# Mutating a nanobody against Lactobacillus 8-oxo-dGTP diphosphatase

The target is 8-oxo-dGTP diphosphatase from Lactobacillus.

Target sequence: MTKKIIRVAAAAIIDQEKGLVLAGKRNADRLVGGYWEFPGGKIEKGETPQQTAKREVEEELNAEIVVGPQLGKTVRYEYDFGIVELTVFFAKMTAHDFKLVAHSKIEWLPAAQVGKLNWAPADAPLIVELAKTDVKKVEF

Starting nanobody, numbered sequentially rather than by an antibody scheme: QVQLQESGGGLVQPGGSLRLSCAASGDIRIFNFMGWYRQSPGKQRELVATINGNGLTAHVYSVKGRFTISRENAKNAWYLQMNSLKPEDTGVYYCHAISWEVTESWGQGTQVTVSS

Modelled complex:
């Protein structure tokens, strides 16, 4: 019996002018609560991963993004409820009136400093690739 | 740069136990993430377990209850206790660390083979 695969898409939202990336701290009452993550969620039937990332950022942050290239590779993490297959895209914000629905707070950090946060296990493998990336040069 | 070296791999029968050790050449308190990955032939290297700088552990579900990550700051080492081993646990196990300044270190790998 193969475990259920849960396909998730998320956005590493960057500020190219300042060289910063956005992370959100999950609300404590959510699964894997209190960890930091890239905003995102489950890919719904009929969506591309890019469409999911855009929709989830709108839902979770009340913000609009342009989705860019993938950050690193798709990573897998096995939880008791299933295997999460996480794909993260660089994104840049085009409009926002921040309303935090799924996160207790957000932080903008230089990409080289993301290691100071306690990342969720699924997201953590990607922070190395993010820290090596000159986010000012990401092409959209 | 802190260097990492694994030990403790080997051949074991199903249901057996092994304890992997990762020895660091320097102070492991510089790391926020210390962990173990494994790679079966023809597959991607996958995360098995982590322990962060605050002592919080996470284990992938397939090993939860069977494997336990731990660390000893005084010995500059962390460990993976592997119990109730199954053939699907076969692979090369790598220790891995990410510092608070997001520098990455990998070990060379140690083979674990679970076979009757």
């Amino acid at each position: 019996m193969t475990k259920k695969i849960i396909r998730v898409a998320a956005a590493a939202i960057i500020d190219q002018e300042k060289g910063l990336v956005l992370a959100g701290k999950r609300n404590a009452d959510r699964l894997v609560g209190g960890y930091w993550e890239f905003p995102g969620g489950k890919i719904e039937k009929g969506e591309t991963p890019q469409q999911t990332a855009k929709r989830e950022v709108e839902e979770e942050l009340n913000a609009e993004i342009v989705v860019g290239p993938q950050l690193g590779k798709t990573v897998r993490y096995e939880y008791d409820f299933g295997i999460v297959e996480l794909t993260v895209f660089f994104a840049k914000m085009t409009a926002h009136d921040f309303k935090l629905v799924a996160h207790s707070k957000i932080e903008w950090l230089p990409a080289a400093q993301v290691g100071k946060l306690n990342w969720a296990p699924a997201d953590a493998p990607l922070i190395v690739e993010l820290a090596k990336t000159d986010v000012k040069k990401v092409e959209f | 740069q802190v260097q990492l070296q694994e030990s403790g791999g080997g051949l074991v029968q199903p249901g057996g136990s092994l304890r992997l050790s990762c020895a660091a050449s320097g102070d492991i308190r510089i790391f926020n993430f210390m962990g173990w990955y494994r790679q079966s032939p023809g597959k991607q290297r996958e995360l098995v377990a982590t322990i962060n700088g605050n002592g919080l552990t996470a284990h992938v579900y397939s090993v939860k209850g069977r494997f336990t990550i731990s660390r000893e700051n005084a010995k500059n080492a962390w460990y993976l206790q592997m119990n109730s081993l199954k053939p699907e646990d076969t692979g090369v196990y790598y220790c891995h660390a990410i510092s608070w300044e997001v520098t990455e270190s990998w070990g060379q790998g140690t083979q674990v083979t679970v076979s009757s």

Every structure and binding change described here is a computational prediction, not a measurement.

## Round 1: A58→H/V102→T

The predicted binding verdict on A58→H/V102→T in the binder is an improvement. In CDR2, A58 rests against target P121; histidine keeps that contact, reaches target Y77 and Y79, and hydrogen-bonds to Y77. In CDR3, threonine preserves valine's packing against target I127 and A131 while adding hydrogen bonds to the target backbone at A112, V114 and G115. Either mutation could explain the gain, and both enter the parent sequence, the best design so far.

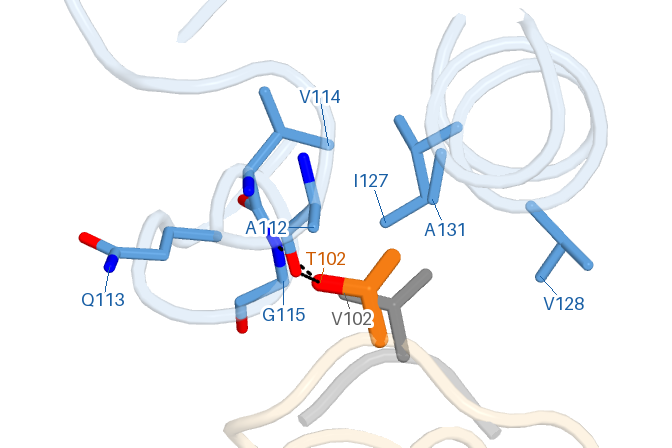
V102→T near target A112, V114, G115, I127 and A131, with the old side chain gray, the new one orange and target residues blue. In every panel, a dashed line is a polar contact in that particular model; the text counts only contacts that most of the models share.

## Round 2: F33→L/S99→F/E104→T

Predicted affinity after F33→L/S99→F/E104→T stands far below that of the parent sequence, which is kept. In the parent, F33 of CDR1 lies against target N118, W119 and I127. In CDR3, S99 grazes target G115 and E104 leans on target V128. The variant cannot be placed reliably, so lost aromatic surface at 33 and crowding at 99 are only possible causes.

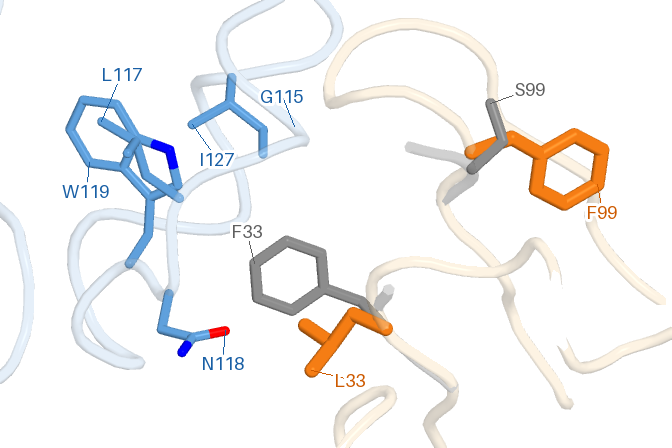
F33→L/S99→F overlaid on the parent's pose, near target G115, N118, W119 and I127.

## Round 3: H58→L/W100→R/E101→G

For H58→L/W100→R/E101→G, computed binding is much lower, and the parent sequence stays. Leucine cannot make the side-chain hydrogen bond that H58 offers target Y77. In CDR3, W100 had rested on target K116 and E101 had skimmed target A112; glycine may also loosen that loop. No dependable structure emerges, and the effects cannot be separated.

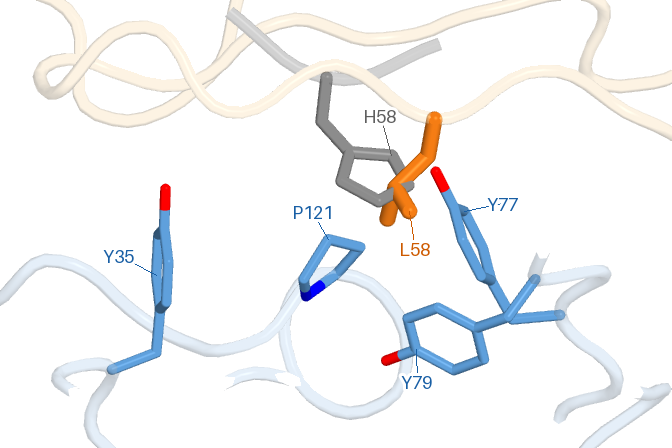
H58→L beside target Y35, Y77, Y79 and P121.

## Round 4: N32→M/F33→L/T102→W

Within the binder, N32→M/F33→L/T102→W sharply decreases predicted affinity and is discarded. The parent's N32, in CDR1, hydrogen-bonds to target N118 and the backbone of G115 and L117, while T102 bonds to the backbone nearby. Methionine and bulky tryptophan are probably poor replacements for these small polar groups, and leucine removes the ring lying against target W119. The variant's own contacts are too uncertain to confirm any of this.

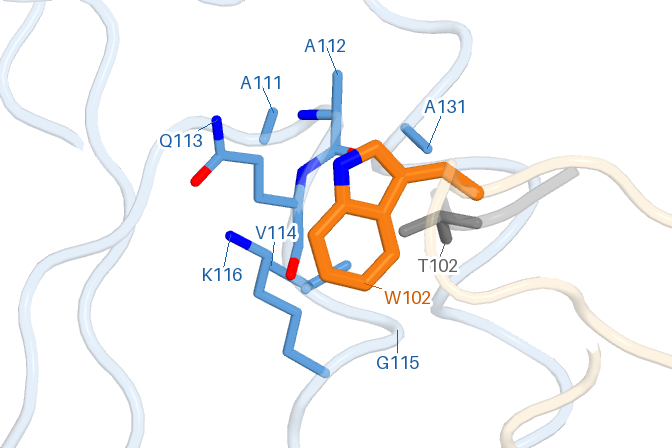
T102→W superimposed on the parent's pose, near target A111 through K116 and A131.

## Round 5: W100→R

All told, the W100→R variant is predicted to bind more strongly, and it becomes the parent sequence. Tryptophan packs against target K116, whereas arginine only brushes Q113, G115 and K116, so its direct contacts do not explain the gain.

The benefit may be indirect. Binder N32 gains a hydrogen bond to the backbone of target K116, and binder S62 gains one to target E78. Meanwhile, F33 trades target N118, W119 and I127 for A124. This mutation was also part of round 3, so a losing combination can hide a useful change.

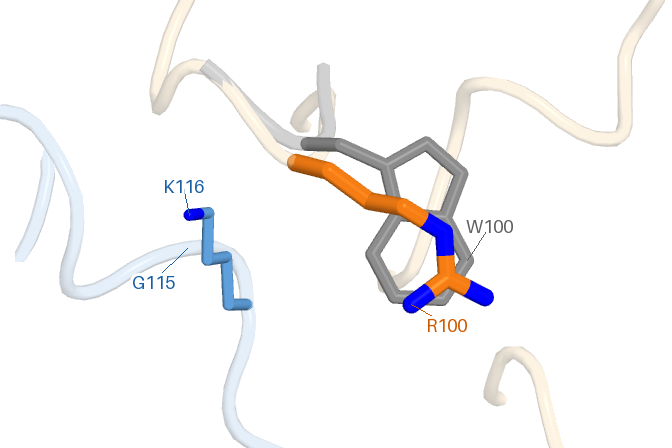
W100→R next to target G115 and K116.

## Round 6: T102→P

The computed verdict on T102→P is much weaker binding, so threonine stays. Proline still touches target G115 and A131 but loses I127 and the hydrogen bonds to the A112 and G115 backbone. Framework Y61 also loses its backbone pairing with target E78. Proline has neither a hydroxyl nor a backbone NH to donate, which probably matters in this pose.

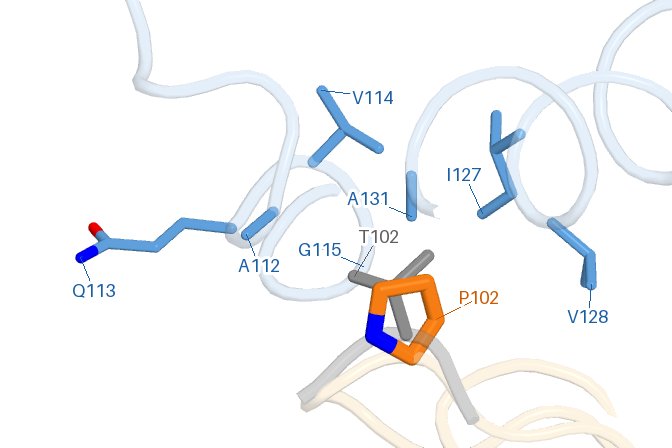
T102→P among target A112, G115, I127 and A131.

## Round 7: H58→N

Modelled affinity after H58→N falls below that of the parent sequence, and histidine is retained. Asparagine keeps contact with target P121 but gives up Y77 and Y79, instead packing against and hydrogen-bonding to target Y35. This suggests that position 58 is more useful when it reaches the Y77 to Y79 strand.

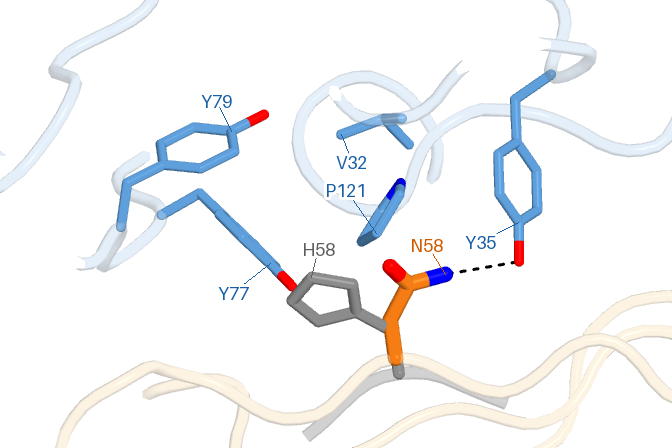
H58→N with target Y35, Y77, Y79 and P121.

## Round 8: N52→D

For N52→D, binding is expected to be far lower, leaving the parent sequence unchanged. N52, in CDR2, sits against target N118, and the variant has no trustworthy placement. Aspartate is nearly the same size but is charged and lacks the amide's hydrogen-bond donor. That chemistry may be poorly tolerated while this position faces N118.

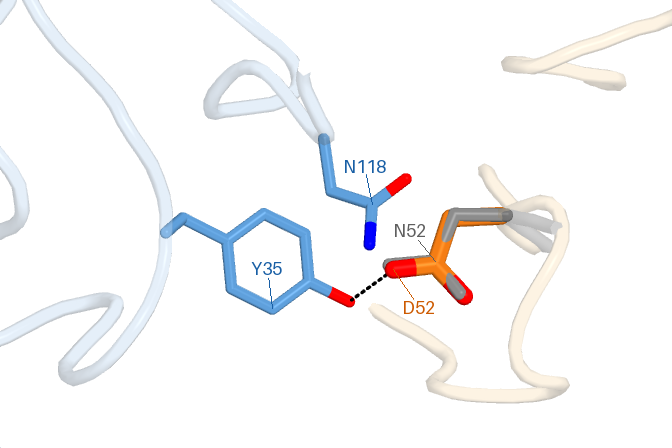
N52→D near target Y35 and N118.

## Round 9: F33→W

Within the binder, F33→W decreases computed affinity and is not carried forward. Tryptophan keeps phenylalanine's contact with target A124 and adds P121, but binder L56 loses its packing against target Y35. In this setting, the larger ring may fit only at the expense of a neighbouring contact.

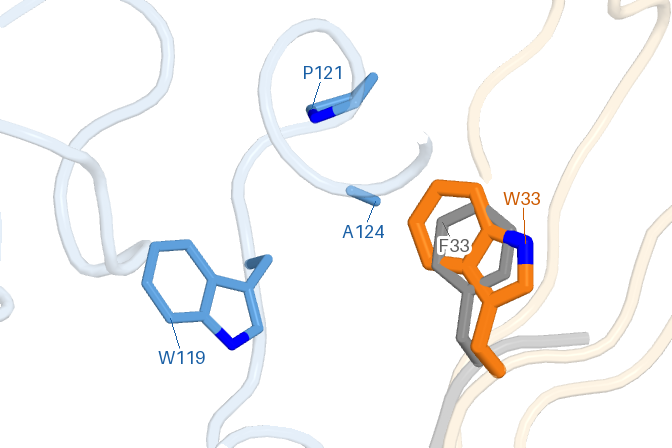
F33→W beside target W119, P121 and A124.

## Round 10: N32→L/F33→W/T102→P

Taken together, N32→L/F33→W/T102→P is predicted to strengthen binding, and all three mutations join the parent sequence. The binder shifts on the target. L32 gives up asparagine's hydrogen bonds to target G115 through N118 and only skirts that segment. W33 leaves target A124 for P121 and hydrogen-bonds to the W119 backbone, which a phenylalanine side chain cannot do. P102 exchanges threonine's polar contacts for a nonpolar seat on target I127, V128 and A131.

CDR2 finds new partners too. T50 hydrogen-bonds to target Y77, and N52 leaves target N118 to bond with Y35. H58 bonds to the backbone of target E78, losing its Y77 bond and P121 contact.

F33→W and T102→P each lost ground alone. Releasing the N32 bonds plausibly permits a pose that suits them, although N32→L is not tested by itself.

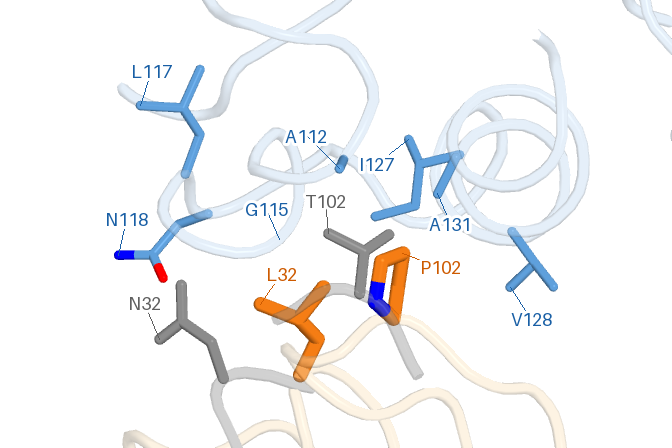
N32→L/T102→P with target G115, L117, N118, I127, V128 and A131.

## Round 11: W33→I/T50→V

The verdict on W33→I/T50→V is a large loss of predicted binding, and neither mutation is kept. Both new side chains touch target P121, but the hydrogen bonds from W33 to the target W119 backbone and from T50 to target Y77 disappear. Binder H58 regains its bond to target Y77 but loses Y79, and both H58 and Y61 lose bonds to target E78. Binder E46 also approaches that like-charged residue. The lost polar groups probably help hold the pose in register.

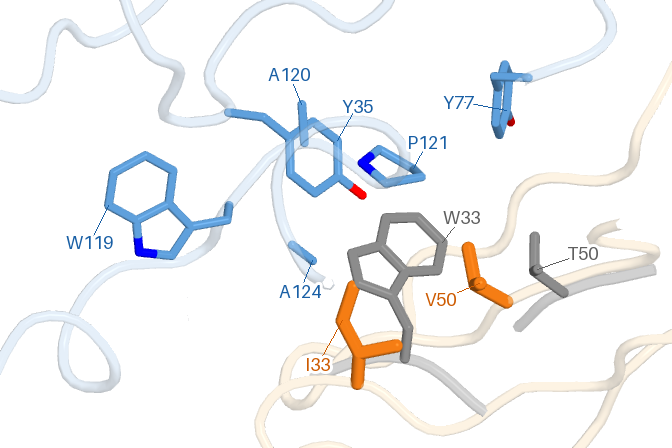
W33→I/T50→V near target Y35, Y77, W119 and P121.

## Round 12: L32→A/T50→H/I98→R

Expected affinity after L32→A/T50→H/I98→R stands well below that of the parent sequence, which remains in place. Beforehand, L32 makes only glancing contact, T50 bonds to target Y77, and I98 of CDR3 covers target A124 and P125. The variant's binding geometry is unresolved. Arginine may be unwelcome on that nonpolar helix surface, or histidine too large beside Y77.

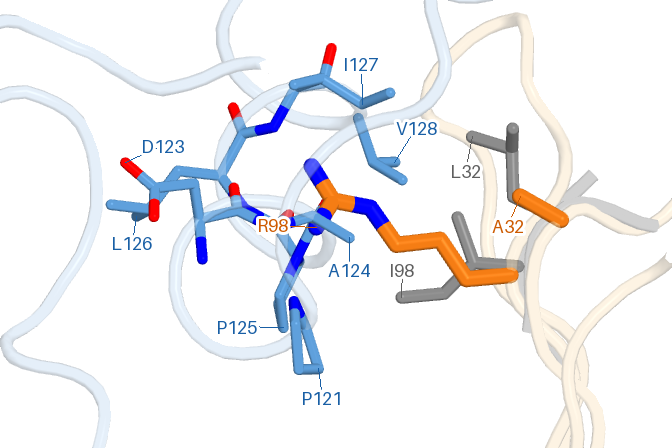
L32→A/I98→R laid onto the parent's pose, near target P121, A124, P125 and V128.

## Round 13: N52→D/S99→T

For N52→D/S99→T, modelled binding is higher, and both mutations are adopted. D52 keeps the hydrogen bond to target Y35 and now packs against it, as does binder W33. Neither serine nor threonine at 99 makes a lasting target contact, though an effect on CDR3 shape is possible.

The contrast with round 8 may arise because position 52 now faces target Y35, whose hydroxyl suits a carboxylate. With S99→T alongside, however, aspartate cannot be assigned the credit.

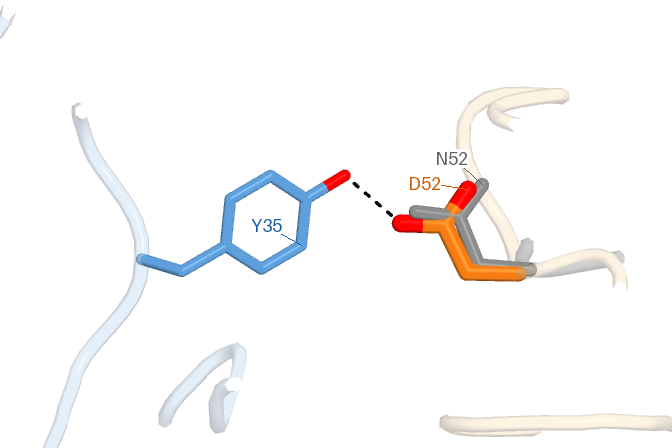
N52→D beside target Y35.

## Round 14: D52→W/R100→S

Within the binder, D52→W/R100→S greatly decreases predicted affinity, so the parent sequence holds. In that parent, R100 hydrogen-bonds to target N118 and the backbone of G115, K116 and L117, much as N32 once did. Serine is probably too short to do so, and tryptophan may disrupt the fit that D52 has with target Y35. Without a reliable pose, both remain inferences.

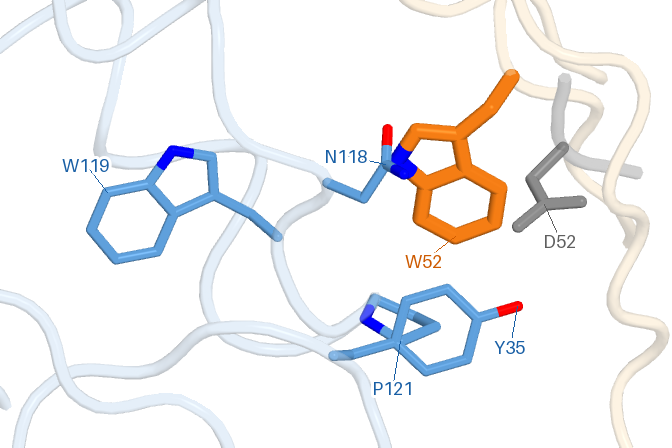
D52→W among target Y35, N118, W119 and P121.

## Round 15: I30→R/H58→N/E101→D

All told, the I30→R/H58→N/E101→D variant is computed to bind more strongly and is carried forward. N58 retains histidine's packing on target Y77 and Y79 and its bond to the E78 backbone, and adds a hydrogen bond to Y77. Unlike in round 7, asparagine reaches this strand, perhaps because the pose has moved. Binder Y61 gains target D80 while losing K3 and its bond to E78.

Position 30 in CDR1 has no persistent contact before or after, and position 101 still just grazes target A112. N58 offers the most visible explanation, but the other mutations may contribute.

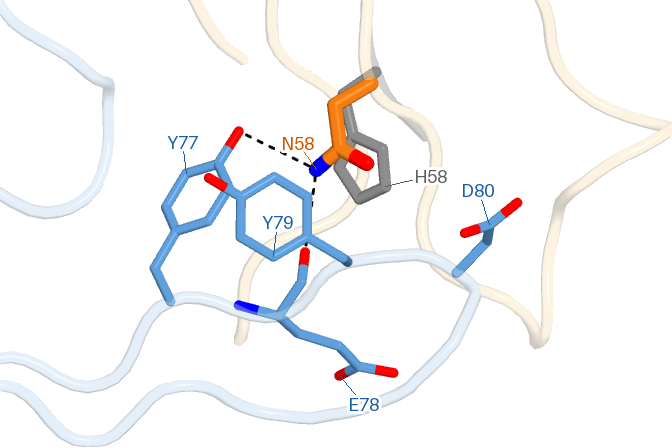
H58→N alongside target Y77, E78, Y79 and D80.

## What this target wants from a binder

The best design comes from round 15 and is predicted to bind far better than the starting nanobody, with a confidently modelled interface.

Final sequence: QVQLQESGGGLVQPGGSLRLSCAASGDIRRFLWMGWYRQSPGKQRELVATIDGNGLTNHVYSVKGRFTISRENAKNAWYLQMNSLKPEDTGVYYCHAITRDPTESWGQGTQVTVSS

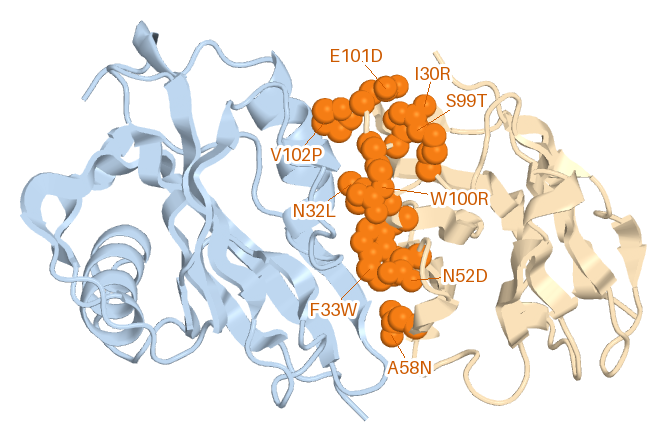
The whole final complex, with the target pale blue, the binder pale orange and side chains that differ from the start as orange spheres.

The predictions favor hydrogen-bond donors that reach the target backbone from G115 to W119. Binder R100 supplies a long polar side chain there, while W33 combines a donor with a ring that packs on target Y35 and P121.

Around the target's tyrosines, they favor compact polar residues in CDR2: T50 and N58 at target Y77, and D52 and N54 at target Y35. Binder L47 and L56 add nonpolar packing against those rings. Nearby, framework V60 and Y61 rest on target E78 and D80, and framework K64 forms a salt bridge with D80. On the target helix from A124 to A131, the preferred design places nonpolar I98 and P102.

The predictions disfavor variants that remove hydrogen bonding at binder 33 and 50, add bulk at 50 or 52, charge 98 or shorten 100, although each warning comes from combined mutations. These preferences also depend on context: W33, D52, N58 and P102 each lower predicted binding when introduced alone, yet all belong to the best design. When the pose changes, a rejected mutation can be worth testing again.